Student: The target is holo-[acyl-carrier-protein] synthase from Actinomycetes, and the site is a stretch of beta strands with helices alongside. The binder is a 63-residue minibinder.

Target sequence: MTVVGIGVDLVHVPSFADQLEQPGTTFATAFLPGERSDVRSRPSDSARHFAVRWAAKEAVVKAWSASLHGEPPVMDEQVHHLIEVVADAWGRPRIRLHGEVAKHLDGHALEVSLSHDGDYAIAYVVLSR

Starting binder: SRRLRIDLPAPPETAREVIELLVAVGREARRQGATPEQILDAIQRAAEQYLGRPVEPSLRGRR

Computed backbone of the complex, before any changes:
Amino acid sequence: MTVVGIGVDLVHVPSFADQLEQPGTTFATAFLPGERSDVRSRPSDSARHFAVRWAAKEAVVKAWSASLHGEPPVMDEQVHHLIEVVADAWGRPRIRLHGEVAKHLDGHALEVSLSHDGDYAIAYVVLSR
Amino acid sequence: SRRLRIDLPAPPETAREVIELLVAVGREARRQGATPEQILDAIQRAAEQYLGRPVEPSLRGRR
């Protein structure tokens, strides 16, 4: 198994929350029903839980981009709904890929870690093959 | 912005160990009083050192 890409993203939660509330926002279309259900099942702080999932999706894109170093981009801008953050029974996150993203990354594995630091959410992603 | 000095542990051998390295870099940067931007920079620099090539910003589709 060889690491071929690494992505890290940091999201300012209050700013993300403001953008998520804007009329016509495209951020909400990024989240799948399972993700929305997971966030809604928590007692509070939906904005933080959405923000960290957004950071994870961005980190996956960055890790994938890094694996293509020197190559042209292969996907359009709207891939976030094809990158799902799911939690296991212990609340540990993992990435489930869909559609064209899943096809492009067939045979790859993703490791993810999510955390919060003050007003920020941080996602770490390692892509290996 | 000012670069933080963070000692890196022995080279990781697995994808999980790489993640743990990056998390440790971020925690140490925070302990040293780094701003969020400096924390991200420290993590990205550690990732670039491990990978041996640039860790690019988010790459959007193009035509």

How do they meet?

Tutor: Mainly through two binder helices lying across the target's strands. Every structure and binding outcome here is computed, not measured.

Student: Does mutating the binder's arginine 16 to serine and alanine 47 to glutamate cost us anything?

Tutor: Yes, predicted binding falls sharply. Arg16 forms a salt bridge with target Glu111, and Ala47 rests against target Ile6. The mutant has no reliable pose. Losing the bridge or putting a charge against a hydrophobic residue could each be responsible.

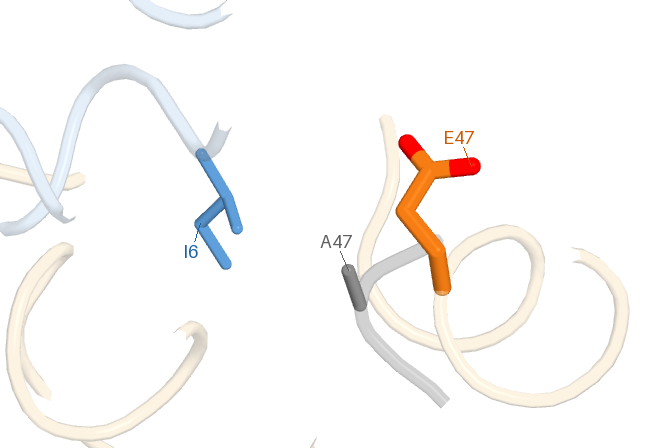
Alanine 47 to glutamate near target Ile6, overlaid on the earlier pose, with the old side chain gray, the new one orange and target residues blue. Here and below, any dashes link polar atoms that lie close in one sampled model; the discussion ignores those that don't recur across predictions.

Student: How should arginine 16 to glutamine with leucine 40 to serine rank against the current lead?

Tutor: Far below it in predicted binding. No trustworthy pose emerges. Glutamine lacks the charge to pair with target Glu111, and serine is a small, polar substitute for a leucine touching target Val8, but we cannot separate their effects.

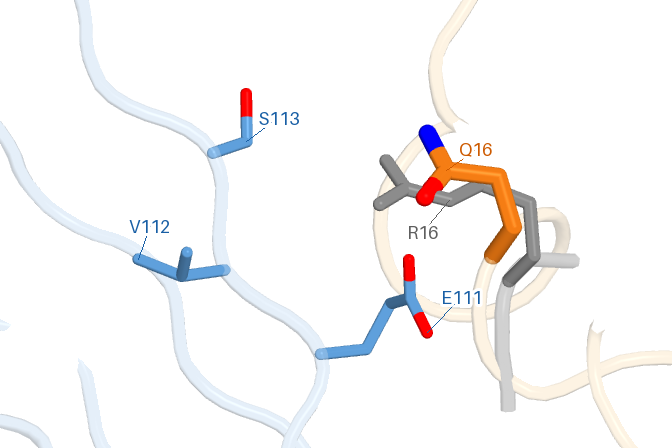
Arginine 16 to glutamine, with target Glu111, Val112 and Ser113.

Student: Does arginine 53 to leucine bring stronger binding?

Tutor: No, modelled binding weakens greatly. Arg53, in a binder loop, hydrogen-bonds to the backbone of target Val4 and Ala66. A leucine side chain cannot, and the mutant's placement is uncertain, so this starting pose may depend on those bonds.

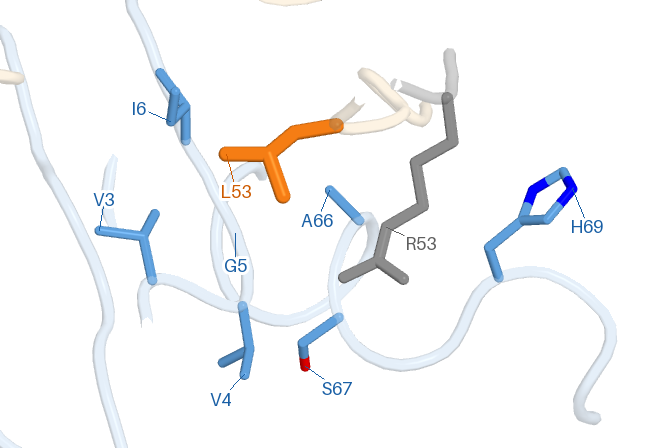
Arginine 53 to leucine, with target Val3, Val4, Ile6 and Ala66.

Student: Does proline 57 to aspartate outperform the current lead?

Tutor: No, it is predicted to underperform. Pro57, on the binder's strand, grazes target Lys62; aspartate grazes both that residue and target Ser65. Such faint contacts don't explain the loss.

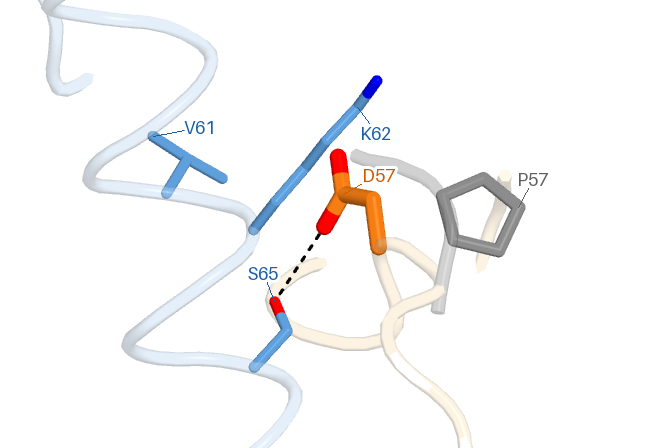
Proline 57 to aspartate, with target Val61, Lys62 and Ser65.

Student: If I drop arginine 53 to lysine from the panel, would I miss a better binder?

Tutor: No, expected binding declines. Lysine keeps the charge and the hydrogen bonds to the backbone of target Val4 and Ala66, so the contacts leave the decline unexplained.

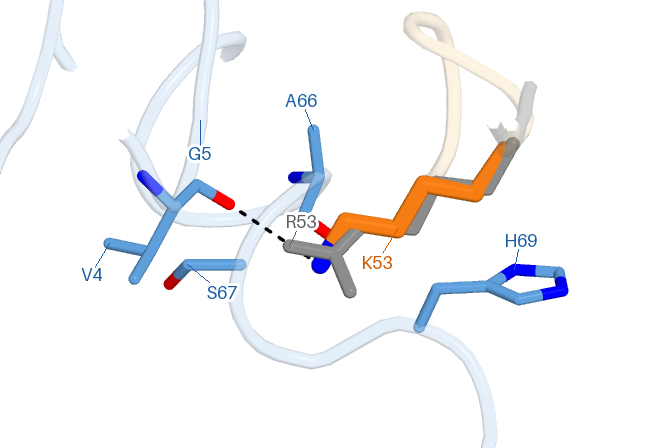
Arginine 53 to lysine, with target Val4, Ala66 and Ser67.

Student: Is leucine 22 to isoleucine an improvement?

Tutor: No, it's a large predicted step backward. Leu22, in the binder's first helix, lies against target Tyr124, and the mutant cannot be placed with confidence. Isoleucine branches closer to the backbone, which may disturb the fit or the helix.

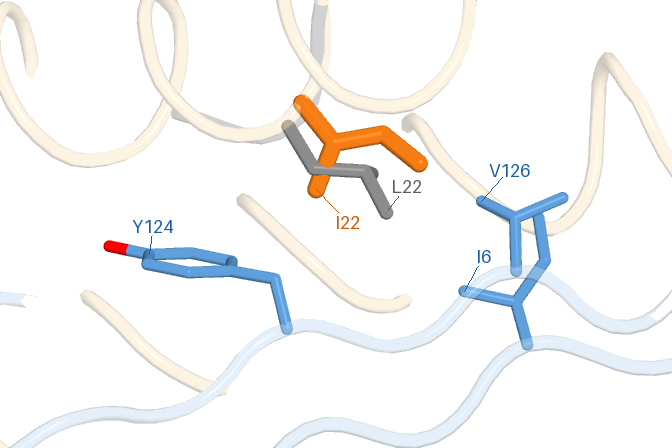
Leucine 22 to isoleucine, with target Ile6, Tyr124 and Val126.

Student: Does serine 58 to histidine with arginine 62 to serine cost us anything?

Tutor: Yes, computed binding is weaker. On the binder's strand, Ser58 only brushes target Lys62, whereas His58 leans on target Ser65 and makes a backbone hydrogen bond to it. Binder loop position 62 has no lasting contact either way. Added contact evidently guarantees nothing, and neither mutation can be singled out.

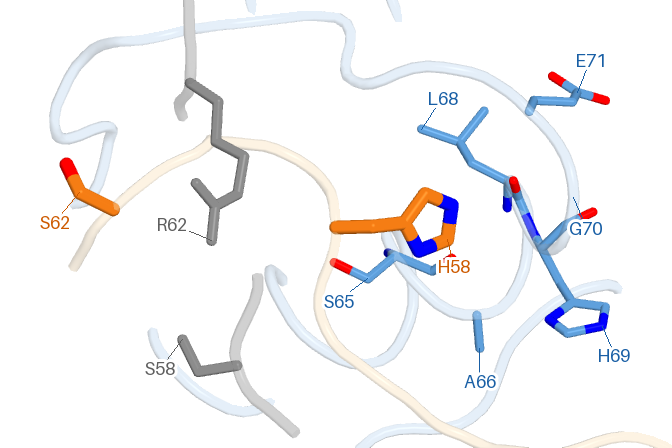
Serine 58 to histidine and arginine 62 to serine, with the old binder overlaid on the new pose near target Ser65, Ala66 and His69.

Student: Where does proline 57 to valine rank against the current lead?

Tutor: Far above it in predicted binding, so this mutant replaces the starting design as the current lead. Valine keeps a faint contact with target Lys62 and adds one with Val8, but the binder's pose shifts. Binder Val55 now meets target Ile6, binder Glu56 meets target Lys62, and binder Ser58 pairs backbone to backbone with target Leu10. Meanwhile, binder Pro36, Leu40 and Arg53 lose contacts with target Leu10, Val8 and Val4, respectively.

Proline lacks a backbone NH and fits poorly within strands, while valine favors them, so better strand pairing is a plausible cause. Removing proline is not sufficient, since aspartate does that too.

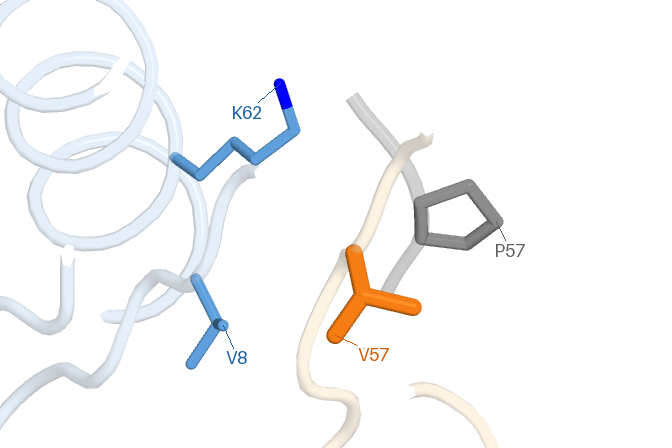
Proline 57 to valine, with the old binder overlaid on the new pose near target Val8 and Lys62.

Student: Does arginine 62 to histidine strengthen binding?

Tutor: No, predicted binding matches the current lead, which keeps arginine. In this pose Arg62 rests on target Tyr120, and histidine hydrogen-bonds to it instead, apparently an even trade.

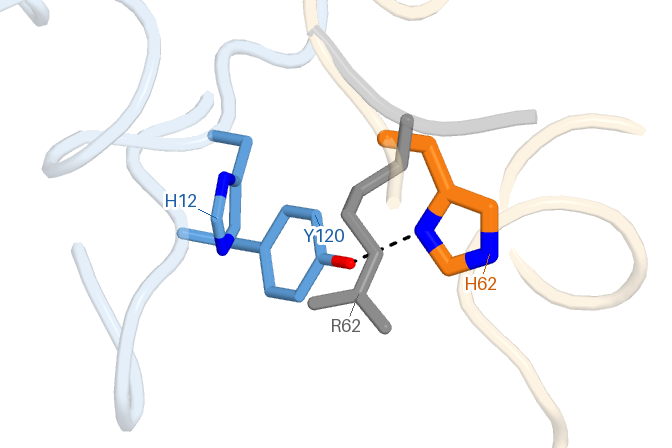
Arginine 62 to histidine, with target His12 and Tyr120.

Student: Does alanine 15 to proline with arginine 53 to leucine outperform the current lead?

Tutor: Yes, it outperforms in the predictions, and both mutations carry forward. In the binder's first helix, Ala15 only skims the target, while Pro15 settles against target Val3 and Ser128. Leu53 exchanges hydrogen bonds to the backbone of target Ala66 and Ser67 for hydrophobic contact with target Val3 and Ile6. Binder Arg16, Pro36 and Pro54 gain packing, while Ala47, Tyr50 and Leu51 lose some.

Leu53 alone does badly in the starting design, so context seems to matter. The shifted pose may suit it, or Pro15 may supply the gain; no mutant separates these possibilities.

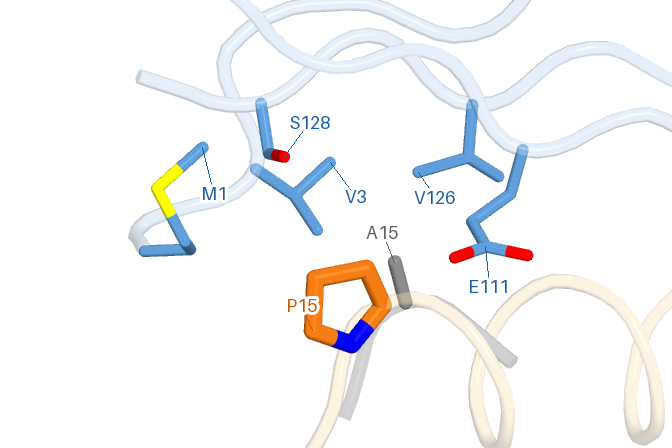
Alanine 15 to proline, with target Val3, Glu111, Val126 and Ser128.

Student: Would dropping glutamate 56 to asparagine mean missing a better binder?

Tutor: No, it is expected to bind about the same. Both versions of this strand residue pair with the backbone of target Ile6 and Val8. Asparagine gives up target Ser65 but hydrogen-bonds to the backbone of target Lys62.

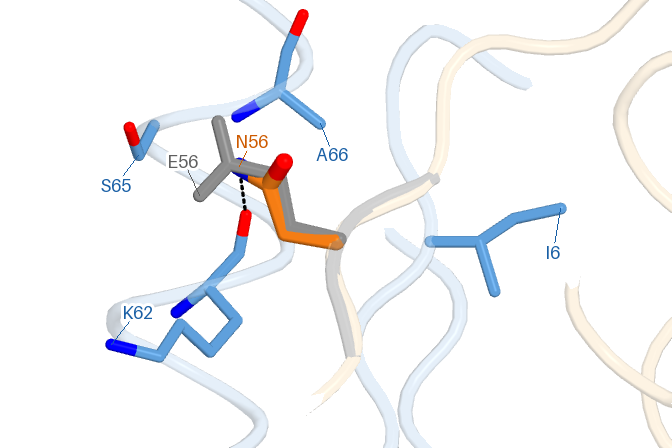
Glutamate 56 to asparagine, with target Ile6, Lys62, Ser65 and Ala66.

Student: Is glutamate 56 to aspartate an improvement?

Tutor: No, it's on par in modelled binding. The shorter side chain still reaches target Lys62 but loses Ser65 and Ala66. Binder Arg16 and Leu59 also lose packing against target Glu111 and Tyr120, respectively. The backbone pairing survives, and may matter more.

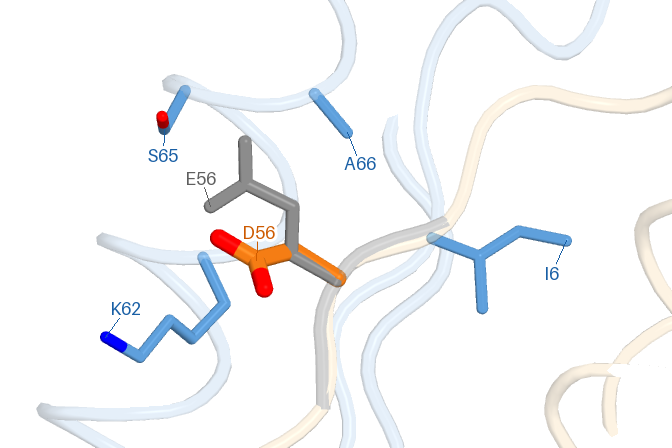
Glutamate 56 to aspartate, with target Ile6, Lys62, Ser65 and Ala66.

Student: Does isoleucine 39 to valine with leucine 59 to isoleucine cost anything?

Tutor: No, predicted binding holds. In the binder's second helix, position 39 loses its slight touch on target Leu10, and Pro36 loses its packing there too. On the strand, Ile59 covers target Leu10 and Tyr120 as leucine does. The current lead stays.

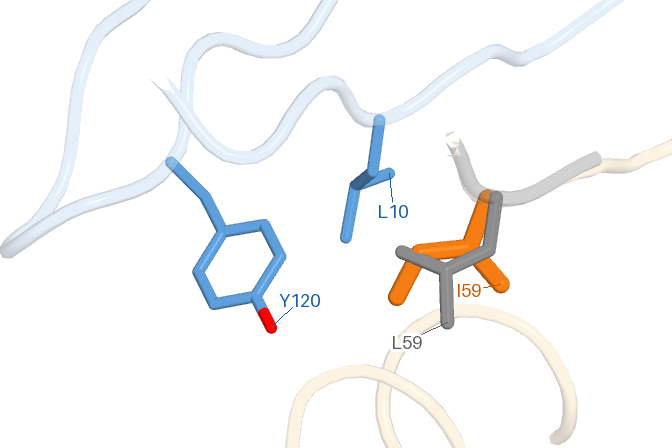
Leucine 59 to isoleucine, with target Leu10 and Tyr120.

Student: How should arginine 30 to glutamine rank?

Tutor: Level with the current lead in computed binding. The first helix loses its salt bridge to target Asp117, and glutamine only brushes that residue and target Ile122. New contacts from binder Ile39 to target Leu10 and binder Arg63 to target Ser15 may compensate.

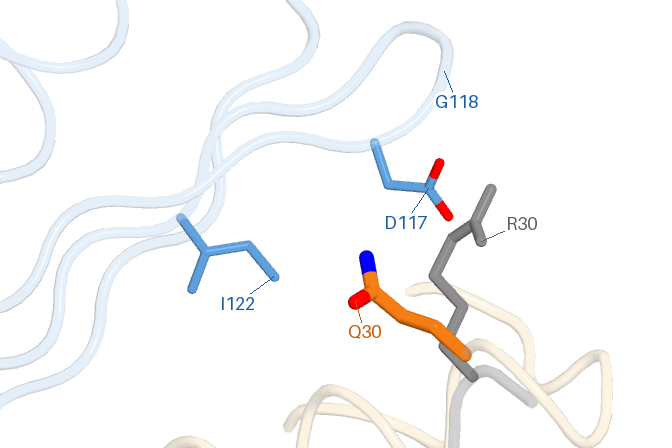
Arginine 30 to glutamine, with target Asp117, Gly118 and Ile122.

Student: Does glutamate 56 to threonine bring stronger binding?

Tutor: No, it is predicted to match the current lead. Threonine loses target Ser65 and Ala66, keeping Lys62 and the backbone bonds to Ile6 and Val8. That again suggests this position works mainly through its backbone.

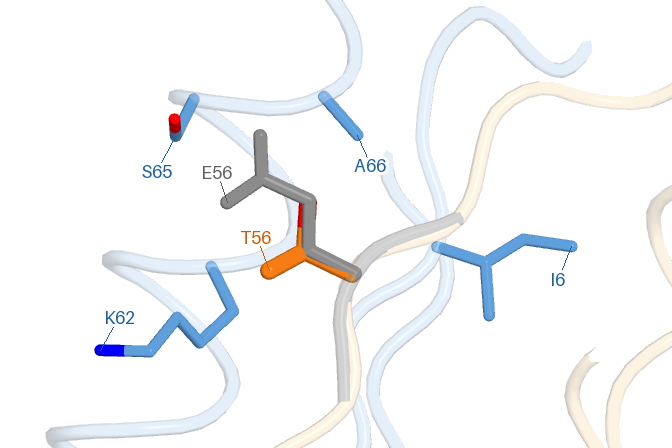
Glutamate 56 to threonine, with target Ile6, Lys62, Ser65 and Ala66.

Student: Does isoleucine 39 to glutamate outperform the current lead?

Tutor: No, they perform alike in the predictions. Isoleucine grazes target Leu10; glutamate grazes target Leu10, Ile122 and Tyr124, while binder Pro36 loses its packing against Leu10. The position is probably peripheral enough to tolerate a charge.

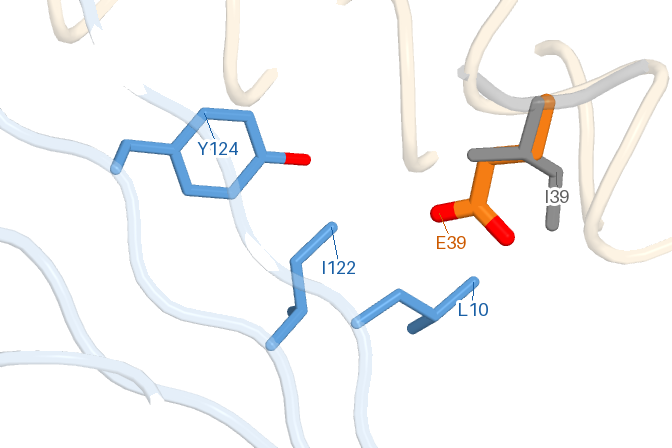
Isoleucine 39 to glutamate, with target Leu10, Ile122 and Tyr124.

Student: Which design is best overall?

Tutor: The one combining proline 57 to valine, alanine 15 to proline and arginine 53 to leucine. It is predicted to bind far better than the start, with a confidently modelled interface.

Final binder: SRRLRIDLPAPPETPREVIELLVAVGREARRQGATPEQILDAIQRAAEQYLGLPVEVSLRGRR

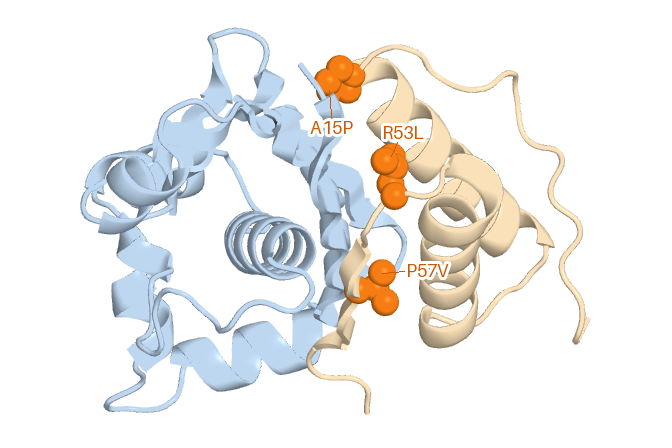
The final complex, with the target pale blue, the binder pale orange and side chains that differ from the start as orange spheres.

Student: So what does this target want from a binder?

Tutor: The predictions favor a binder strand whose backbone, at positions 54, 56, 58 and 60, pairs with target Ile6, Val8, Leu10 and His12, with valine at binder position 57. They also favor hydrophobic cover: binder Pro15 and Leu53 around target Val3; binder Val18, Ile19, Leu22 and Val23 over target Tyr124 and Val126; and binder Leu40, Ile43 and Leu59 over target Val8 and Leu10. Binder Arg16 opposite target Glu111 looks worth keeping, though it is never changed alone. Binder positions 30, 39 and 56 tolerate the polar replacements tried.

In the binder, the predictions argue against proline or aspartate at 57, isoleucine at 22, and leucine or lysine at 53 in the starting pose. Less certainly, because these come from paired mutations, they disfavor serine at 40, glutamate at 47 and histidine at 58.